Side-chain variants of a minibinder against a CHCH domain-containing protein

The target is a CHCH domain-containing protein from Hexapoda.

Target sequence: MSAVEQDPVELMLKKTGCIELHYKVQECIAETGDWRMCQDKVKEFKACMQNYVDQQTKKYANVK

Starting binder sequence: NLIKKALVRRFAERAKSVFDLIKMASDDSNVTRMANELVKVMLSDDSMKEKKRKVRKIIRKYENASKDPFLQVTLMLARGFIAYVEKLEAMN

Computed backbone of the complex, before any changes:
Amino acid sequence: MSAVEQDPVELMLKKTGCIELHYKVQECIAETGDWRMCQDKVKEFKACMQNYVDQQTKKYANVK
Amino acid sequence: NLIKKALVRRFAERAKSVFDLIKMASDDSNVTRMANELVKVMLSDDSMKEKKRKVRKIIRKYENASKDPFLQVTLMLARGFIAYVEKLEAMN
């Protein structure tokens, strides 16, 4: 359970707040075999990451 | 050392899983190209030092290519790789 032994890629995704959506997309693709059946989940993940990126940009680049 | 090399390879394999998803979901060819270049470097036989150098070069190539959130995820993973390798080097 040390940070060195854990999946650092997972840790980075957790910081975005979007890791659960990432897992749901992977799970859907594994179950269906067709990412086109998973477009709603992909759109949710993309929107989550867009929101994270927008929040970072606004806090540092566009202060009042 | 063998432990550090194994940890770097594990990072690369986990990142490849994310990159494979991103490549299937993204419409942006810059995302696909960057992800492919990153996987090639991360899984290579290069030293940790050479992997950092090549990954930094890839980051410069793509960091302004688009605002696509999947490109931003790819950039985050590339920067995280460099930080992780630096952490492993510091454990020397």

All structures and binding outcomes described here come from computation, not experiment.

The first mutant is Leu77Phe, in helix 4 of the binder, where leucine rests against target Met12. Computed binding goes up, and the mutant becomes the running best. Phenylalanine keeps Met12 and also reaches target Val9 and Leu13, although binder Pro69 loses touch with target Met49. The larger ring probably covers more of this nonpolar patch, shielding it from water.

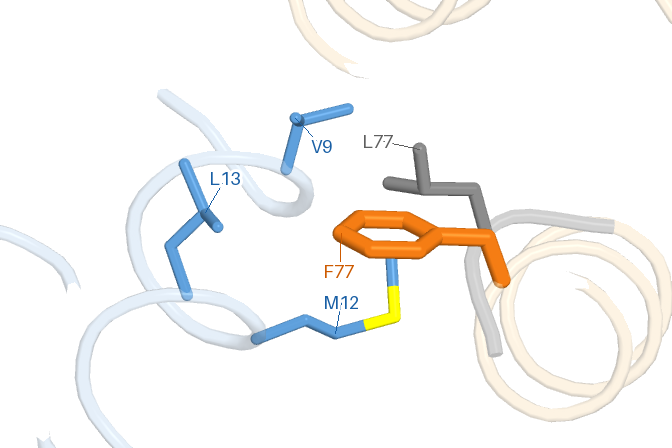
Leu77Phe, with the old side chain in gray, the new one in orange, and target Val9, Met12 and Leu13 in blue. Dashes in these pictures mark polar contacts in a single prediction; the discussion ignores those that don't recur across predictions.

Leu21His changes a helix 1 residue that lies against target His22, Val25 and Phe45. Computed binding holds about level, so leucine stays. The histidine retains those neighbors, adds target Gln26 and forms a hydrogen bond to His22, while binder Met76 parts from target Thr16. The new bond may only repay the cost of taking a polar ring out of water.

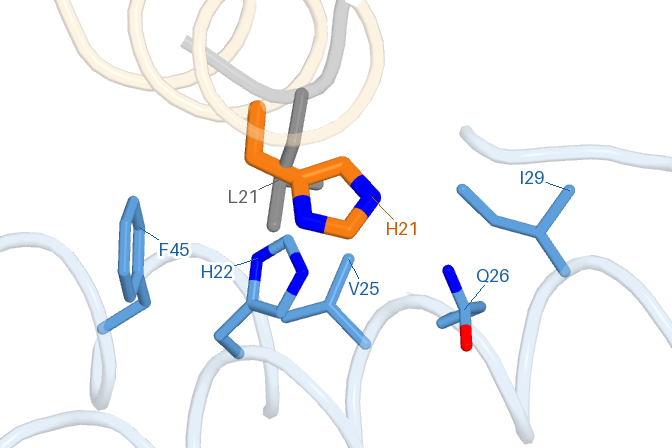
Leu21His beside target His22, Val25, Gln26, Ile29 and Phe45.

Further along helix 1, Met24Ile replaces a methionine touching target Ile29 and Trp35. This time computed binding rises, and the mutation is carried forward. Isoleucine keeps only Trp35, so the contacts do not explain the gain. One possibility is that the stiffer, branched side chain gives up less freedom on binding.

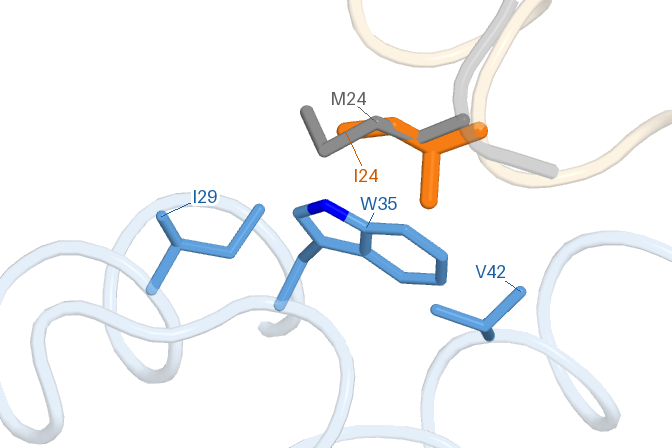
Met24Ile with target Ile29, Trp35 and Val42.

Phe77Leu puts leucine back where the binder's ring spans target Val9, Met12 and Leu13. Computed binding goes down, and Phe77 is retained. Leucine again reaches only Met12. The comparison now agrees with either methionine or isoleucine at binder position 24, supporting the idea that broad coverage of this patch matters.

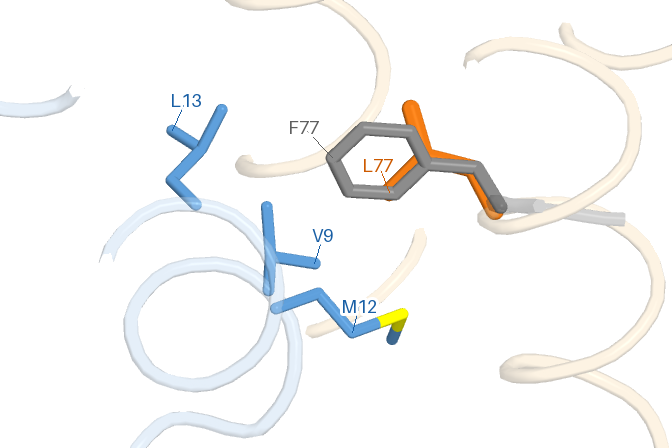
Phe77Leu facing target Val9, Met12 and Leu13.

Val18Tyr alters a helix 1 valine that sits against target Leu13 and His22. The result is a steep drop in computed binding, and valine stays. Tyrosine keeps both partners and extends to target Phe45 and Met49. Touching more residues need not mean fitting better: the ring may crowd the site or bury its hydroxyl without a partner.

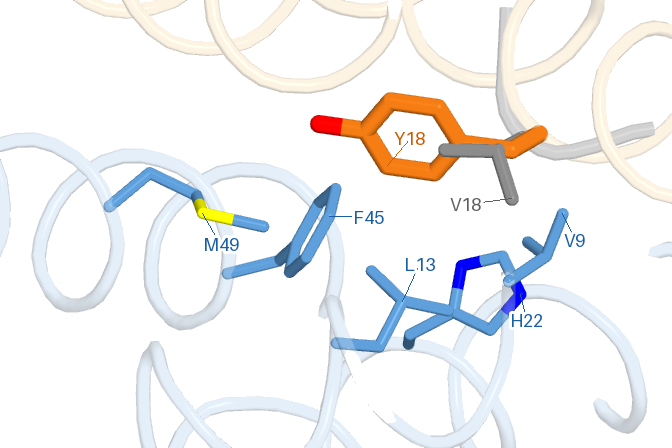
Val18Tyr among target Val9, Leu13, His22, Phe45 and Met49.

The next mutant pairs Arg10Tyr with Ile24Tyr, both in helix 1. The arginine only grazes target Val4, and the isoleucine leans on target Trp35. Computed binding falls, so neither mutation is kept. Tyr10 lies against target Asp7 and hydrogen-bonds to it, while Tyr24 meets target Ile29 and Trp35. These contacts offer no clear reason for the loss, which cannot be assigned to either mutation alone.

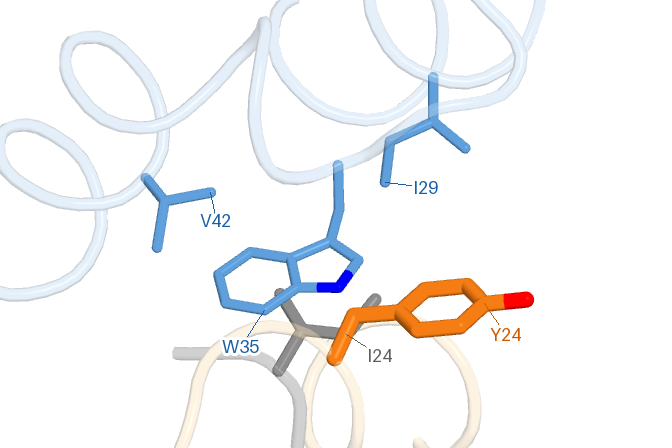
Ile24Tyr near target Ile29, Trp35 and Val42.

Gly80His adds a side chain to helix 4 at a point that scarcely reaches target Met12. It lowers computed binding and is set aside. Histidine makes fuller contact with Met12, but the helix may pass too close to the target here to fit a ring comfortably.

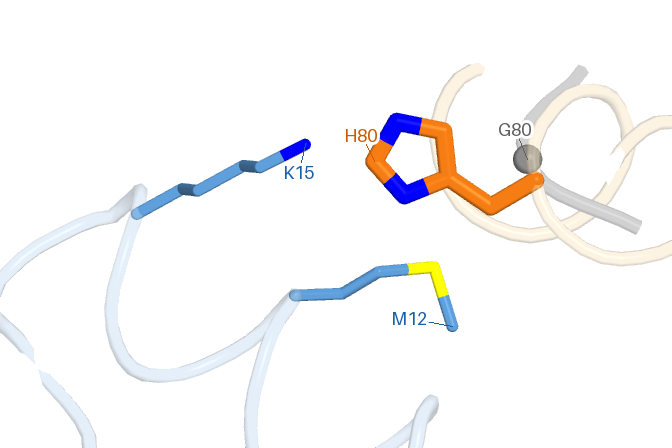
Gly80His with target Met12 and Lys15.

Phe77Pro returns to the helix 4 ring that covers target Val9, Met12 and Leu13. Computed binding goes down sharply, leaving the running best as it is. Proline merely brushes Met12, and a new salt bridge from binder Arg14 to target Glu10 does not make up the difference. Besides uncovering the patch, proline lacks a backbone amide hydrogen and probably disturbs the helix.

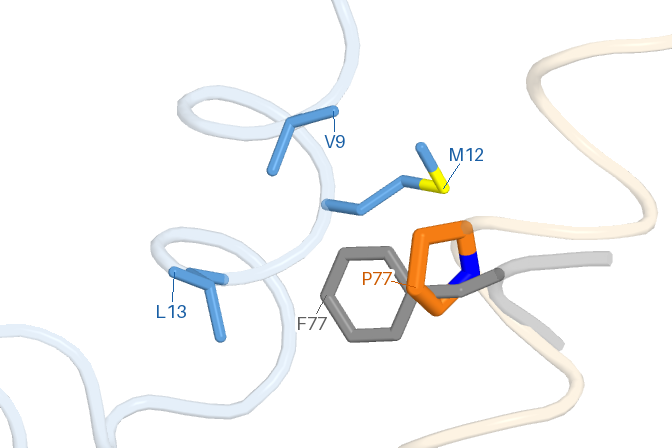
Phe77Pro opposite target Val9, Met12 and Leu13.

Gly80Ile places a branched, nonpolar residue where the helix 4 glycine skims target Met12. Computed binding declines, and glycine remains. Isoleucine settles against Met12, but binder Phe11 loses that same residue and binder Met76 loses target Thr16. Since polar and nonpolar replacements both fare worse, limited room is a likelier cause than polarity.

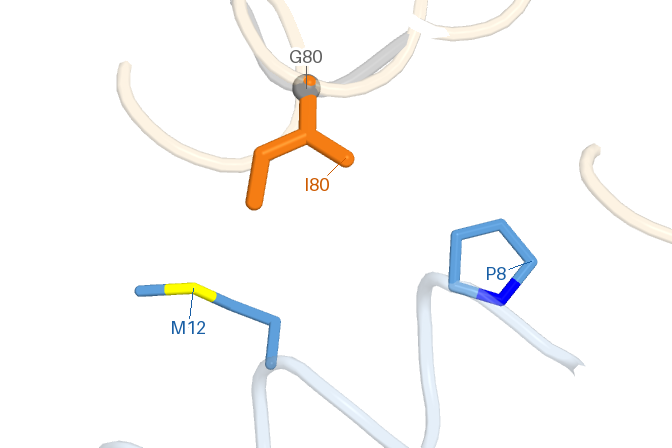
Gly80Ile next to target Pro8 and Met12.

Leu7Lys and Ser17Asn come together in helix 1, where the leucine lightly touches target Val4 and the serine hydrogen-bonds to target Gln26. Computed binding is essentially unchanged, and the pair is not adopted. Lys7 has no lasting contact, and Asn17 only grazes target His22 and Gln26. Unless the mutations offset each other, the serine's hydrogen bond seems to add little.

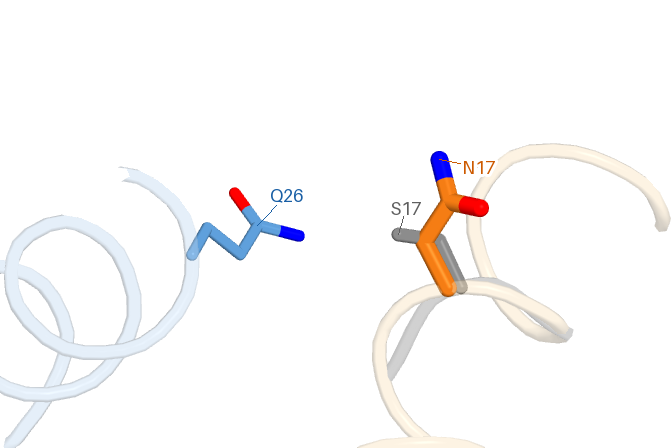
Ser17Asn beside target Gln26.

Leu21Val and Ile22Phe change adjacent residues of helix 1. The leucine contacts target His22, Val25 and Phe45, whereas the isoleucine has no consistent partner on the target. Computed binding goes up by a large margin, making this double mutant the running best. Val21 keeps the leucine's neighbors and adds target Gln26, and binder Phe22 reaches target Leu13, Phe45 and Met49. Elsewhere, binder Ile24, Pro69 and Val73 gain target Ile29, Met49 and Tyr52, respectively, while binder Met76 loses target Thr16. The ring plausibly fills a hydrophobic hollow as the smaller valine lets the helix settle, though neither mutation is tested alone.

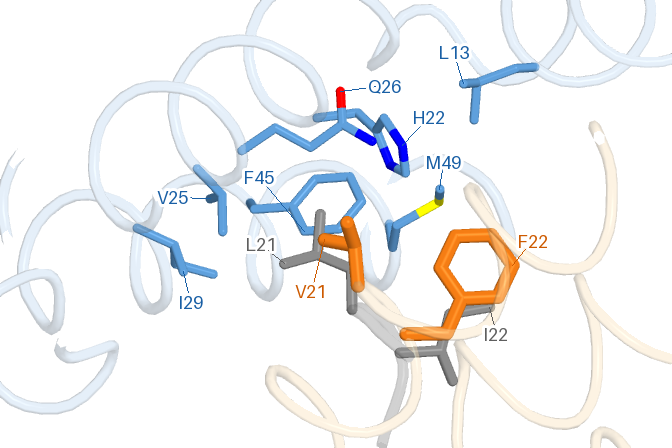
Leu21Val and Ile22Phe with target Leu13, His22, Val25, Gln26, Ile29, Phe45 and Met49.

Val73Leu lengthens a helix 4 side chain lodged against target Met49 and Tyr52. With this change computed binding goes down, so valine is kept. Leucine adds target Val53, but binder Phe22, Ile24 and Pro69 lose target Leu13, Ile29 and Met49, respectively. The extra length may act as a wedge that loosens the fit elsewhere.

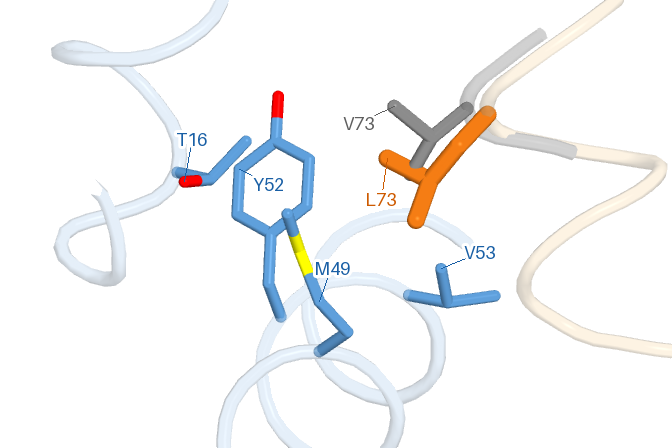
Val73Leu among target Thr16, Met49, Tyr52 and Val53.

Leu7Lys now appears alone, at a helix 1 position that just brushes target Glu5 in the running best. Computed binding hardly moves, and leucine stays. The lysine finds no stable partner despite the nearby acid, which suggests that this position lies at the fringe of the interface.

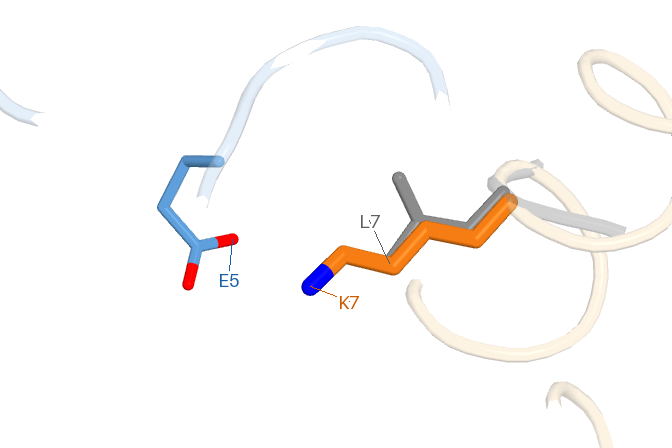
Leu7Lys near target Glu5.

Val21Thr exchanges a methyl group for a hydroxyl where helix 1 meets target His22, Val25, Gln26 and Phe45. There is no appreciable change in computed binding, and Val21 remains. Threonine hydrogen-bonds to Gln26 and keeps the other neighbors, while binder Leu7 gains target Val4 and binder Phe22 loses target Leu13. As with histidine, a polar group seems acceptable here when it has a partner, but brings no advantage.

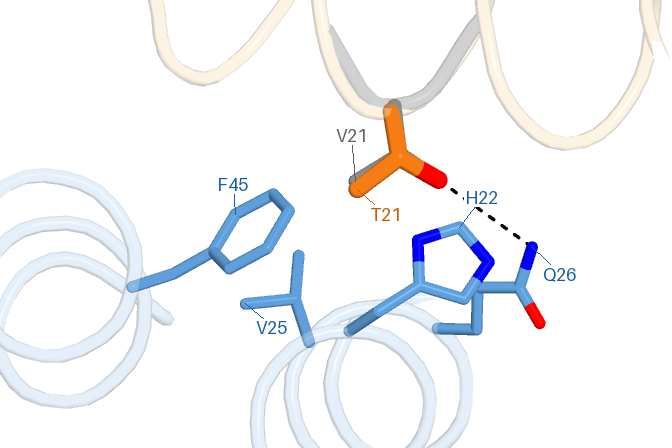
Val21Thr with target His22, Val25, Gln26 and Phe45.

Another mutant combines Arg14Asp in helix 1 with Val73Trp in helix 4. The arginine lies along target Asp7 and Val9, forming a salt bridge with Asp7, and the valine touches target Met49 and Tyr52. Computed binding plunges, and both mutations are discarded. Asp14 keeps the same neighbors but sets a negative charge beside that of Asp7. Trp73 adds target Thr16, while binder Phe11 loses target Met12 and binder Val18 and Phe22 lose target Leu13. Repulsion and crowding probably both contribute, in unknown proportions.

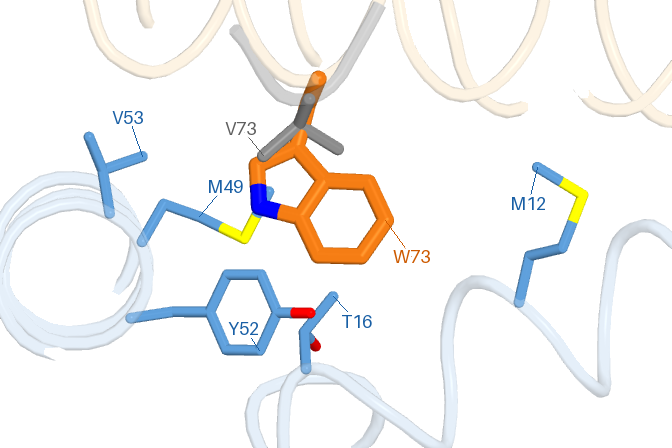
Val73Trp among target Met12, Thr16, Met49, Tyr52 and Val53.

Phe11Ile and Phe77Trp alter two binder rings that share a patch. From helix 1, Phe11 covers target Pro8, Val9 and Met12, and from helix 4, Phe77 covers target Val9, Met12 and Leu13. A large fall in computed binding follows, so both phenylalanines stay. Ile11 holds only Pro8, and Trp77 misses Leu13 despite its size. Binder Val18 picks up target Val9, while binder Ile24 loses target Ile29. The new pair probably matches the patch's shape poorly, though either mutation could dominate.

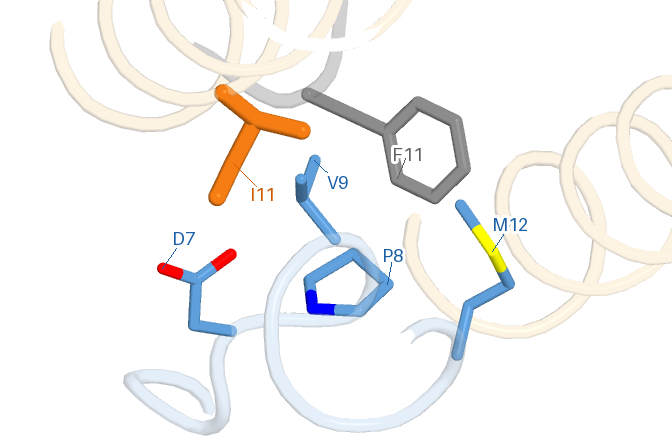
Phe11Ile facing target Asp7, Pro8, Val9 and Met12.

Ala25Val and Asp27Gln change a helix 1 alanine resting on target Phe45 and a loop aspartate that forms a salt bridge with target Lys46. Computed binding stays about the same, and the running best stands. Val25 adds target Val42 and a backbone hydrogen bond to Lys46, whereas Gln27 only skims target Trp35 and Lys46. Binder Val21 also loses target Val25 and Phe45, and binder Phe22 loses target Leu13. The gains and losses may roughly cancel.

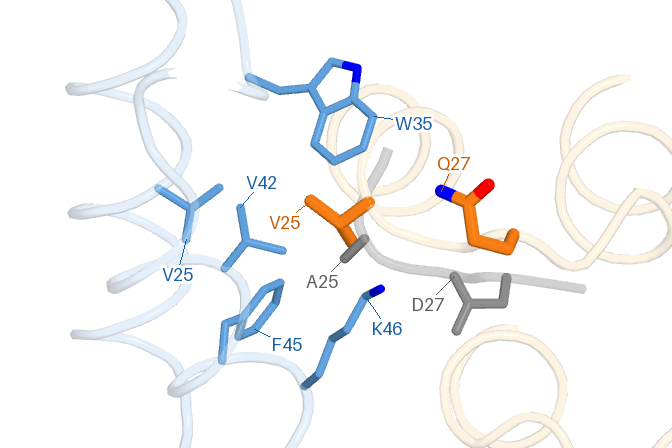
Ala25Val and Asp27Gln with target Val25, Trp35, Val42, Phe45 and Lys46.

Phe22Arg replaces the helix 1 ring that sits among target Leu13, Phe45 and Met49. Computed binding goes far down, and phenylalanine is retained. Arginine makes only glancing contact with Leu13 and Met49, and its charge is probably ill suited to such nonpolar surroundings. This single mutation supports an important role for binder position 22.

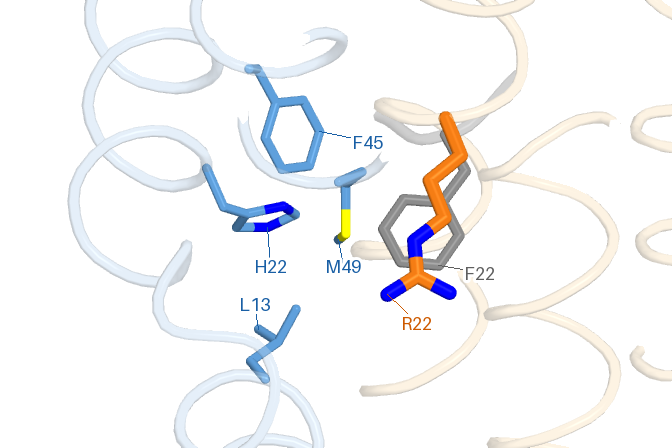
Phe22Arg near target Leu13, His22, Phe45 and Met49.

Gln72Phe changes a helix 4 glutamine lying against target Val53. Computed binding remains roughly level, so glutamine stays. The ring keeps Val53 and adds target Gln56, but may be too exposed at this edge of the interface to bury much surface.

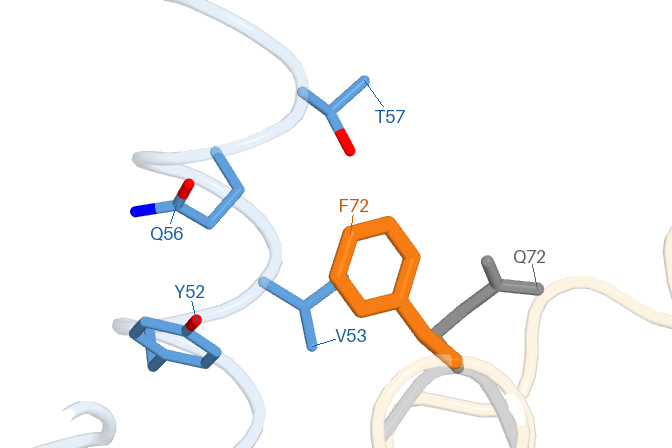
Gln72Phe beside target Tyr52, Val53, Gln56 and Thr57.

The best design overall carries Leu21Val, Ile22Phe, Met24Ile and Leu77Phe. Its computed binding is far above that of the starting design, and its interface is predicted with confidence.

Final binder sequence: NLIKKALVRRFAERAKSVFDVFKIASDDSNVTRMANELVKVMLSDDSMKEKKRKVRKIIRKYENASKDPFLQVTLMFARGFIAYVEKLEAMN

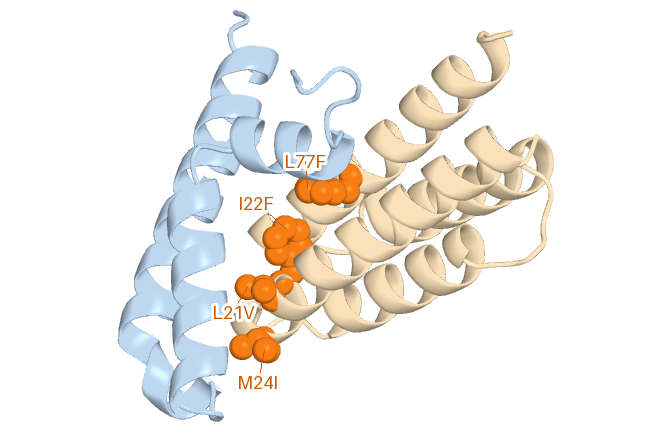
The final complex, with the target in pale blue, the binder in pale orange and the side chains that differ from the start as orange spheres.

For this target, the predictions favor a closely fitted hydrophobic face built from binder helices 1 and 4. Phenylalanine suits position 77, over target Val9, Met12 and Leu13, and position 22, against target Leu13, Phe45 and Met49. Binder Phe11 extends this surface to target Pro8, and binder Arg14 pairs with target Asp7. Both appear worth keeping, although the evidence comes from double mutants.

Around the rings, the predictions favor compact binder residues: valine at 18 and 73, valine or threonine at 21, isoleucine at 24 beside target Trp35, and glycine at 80. Positions 7 and 72 appear more forgiving. The changes to avoid are added bulk at 18, 73 or 80, leucine or proline at 77, arginine at 22 and, probably, a negative charge facing target Asp7. An added contact seems to improve computed binding only when the side chain fits the space available.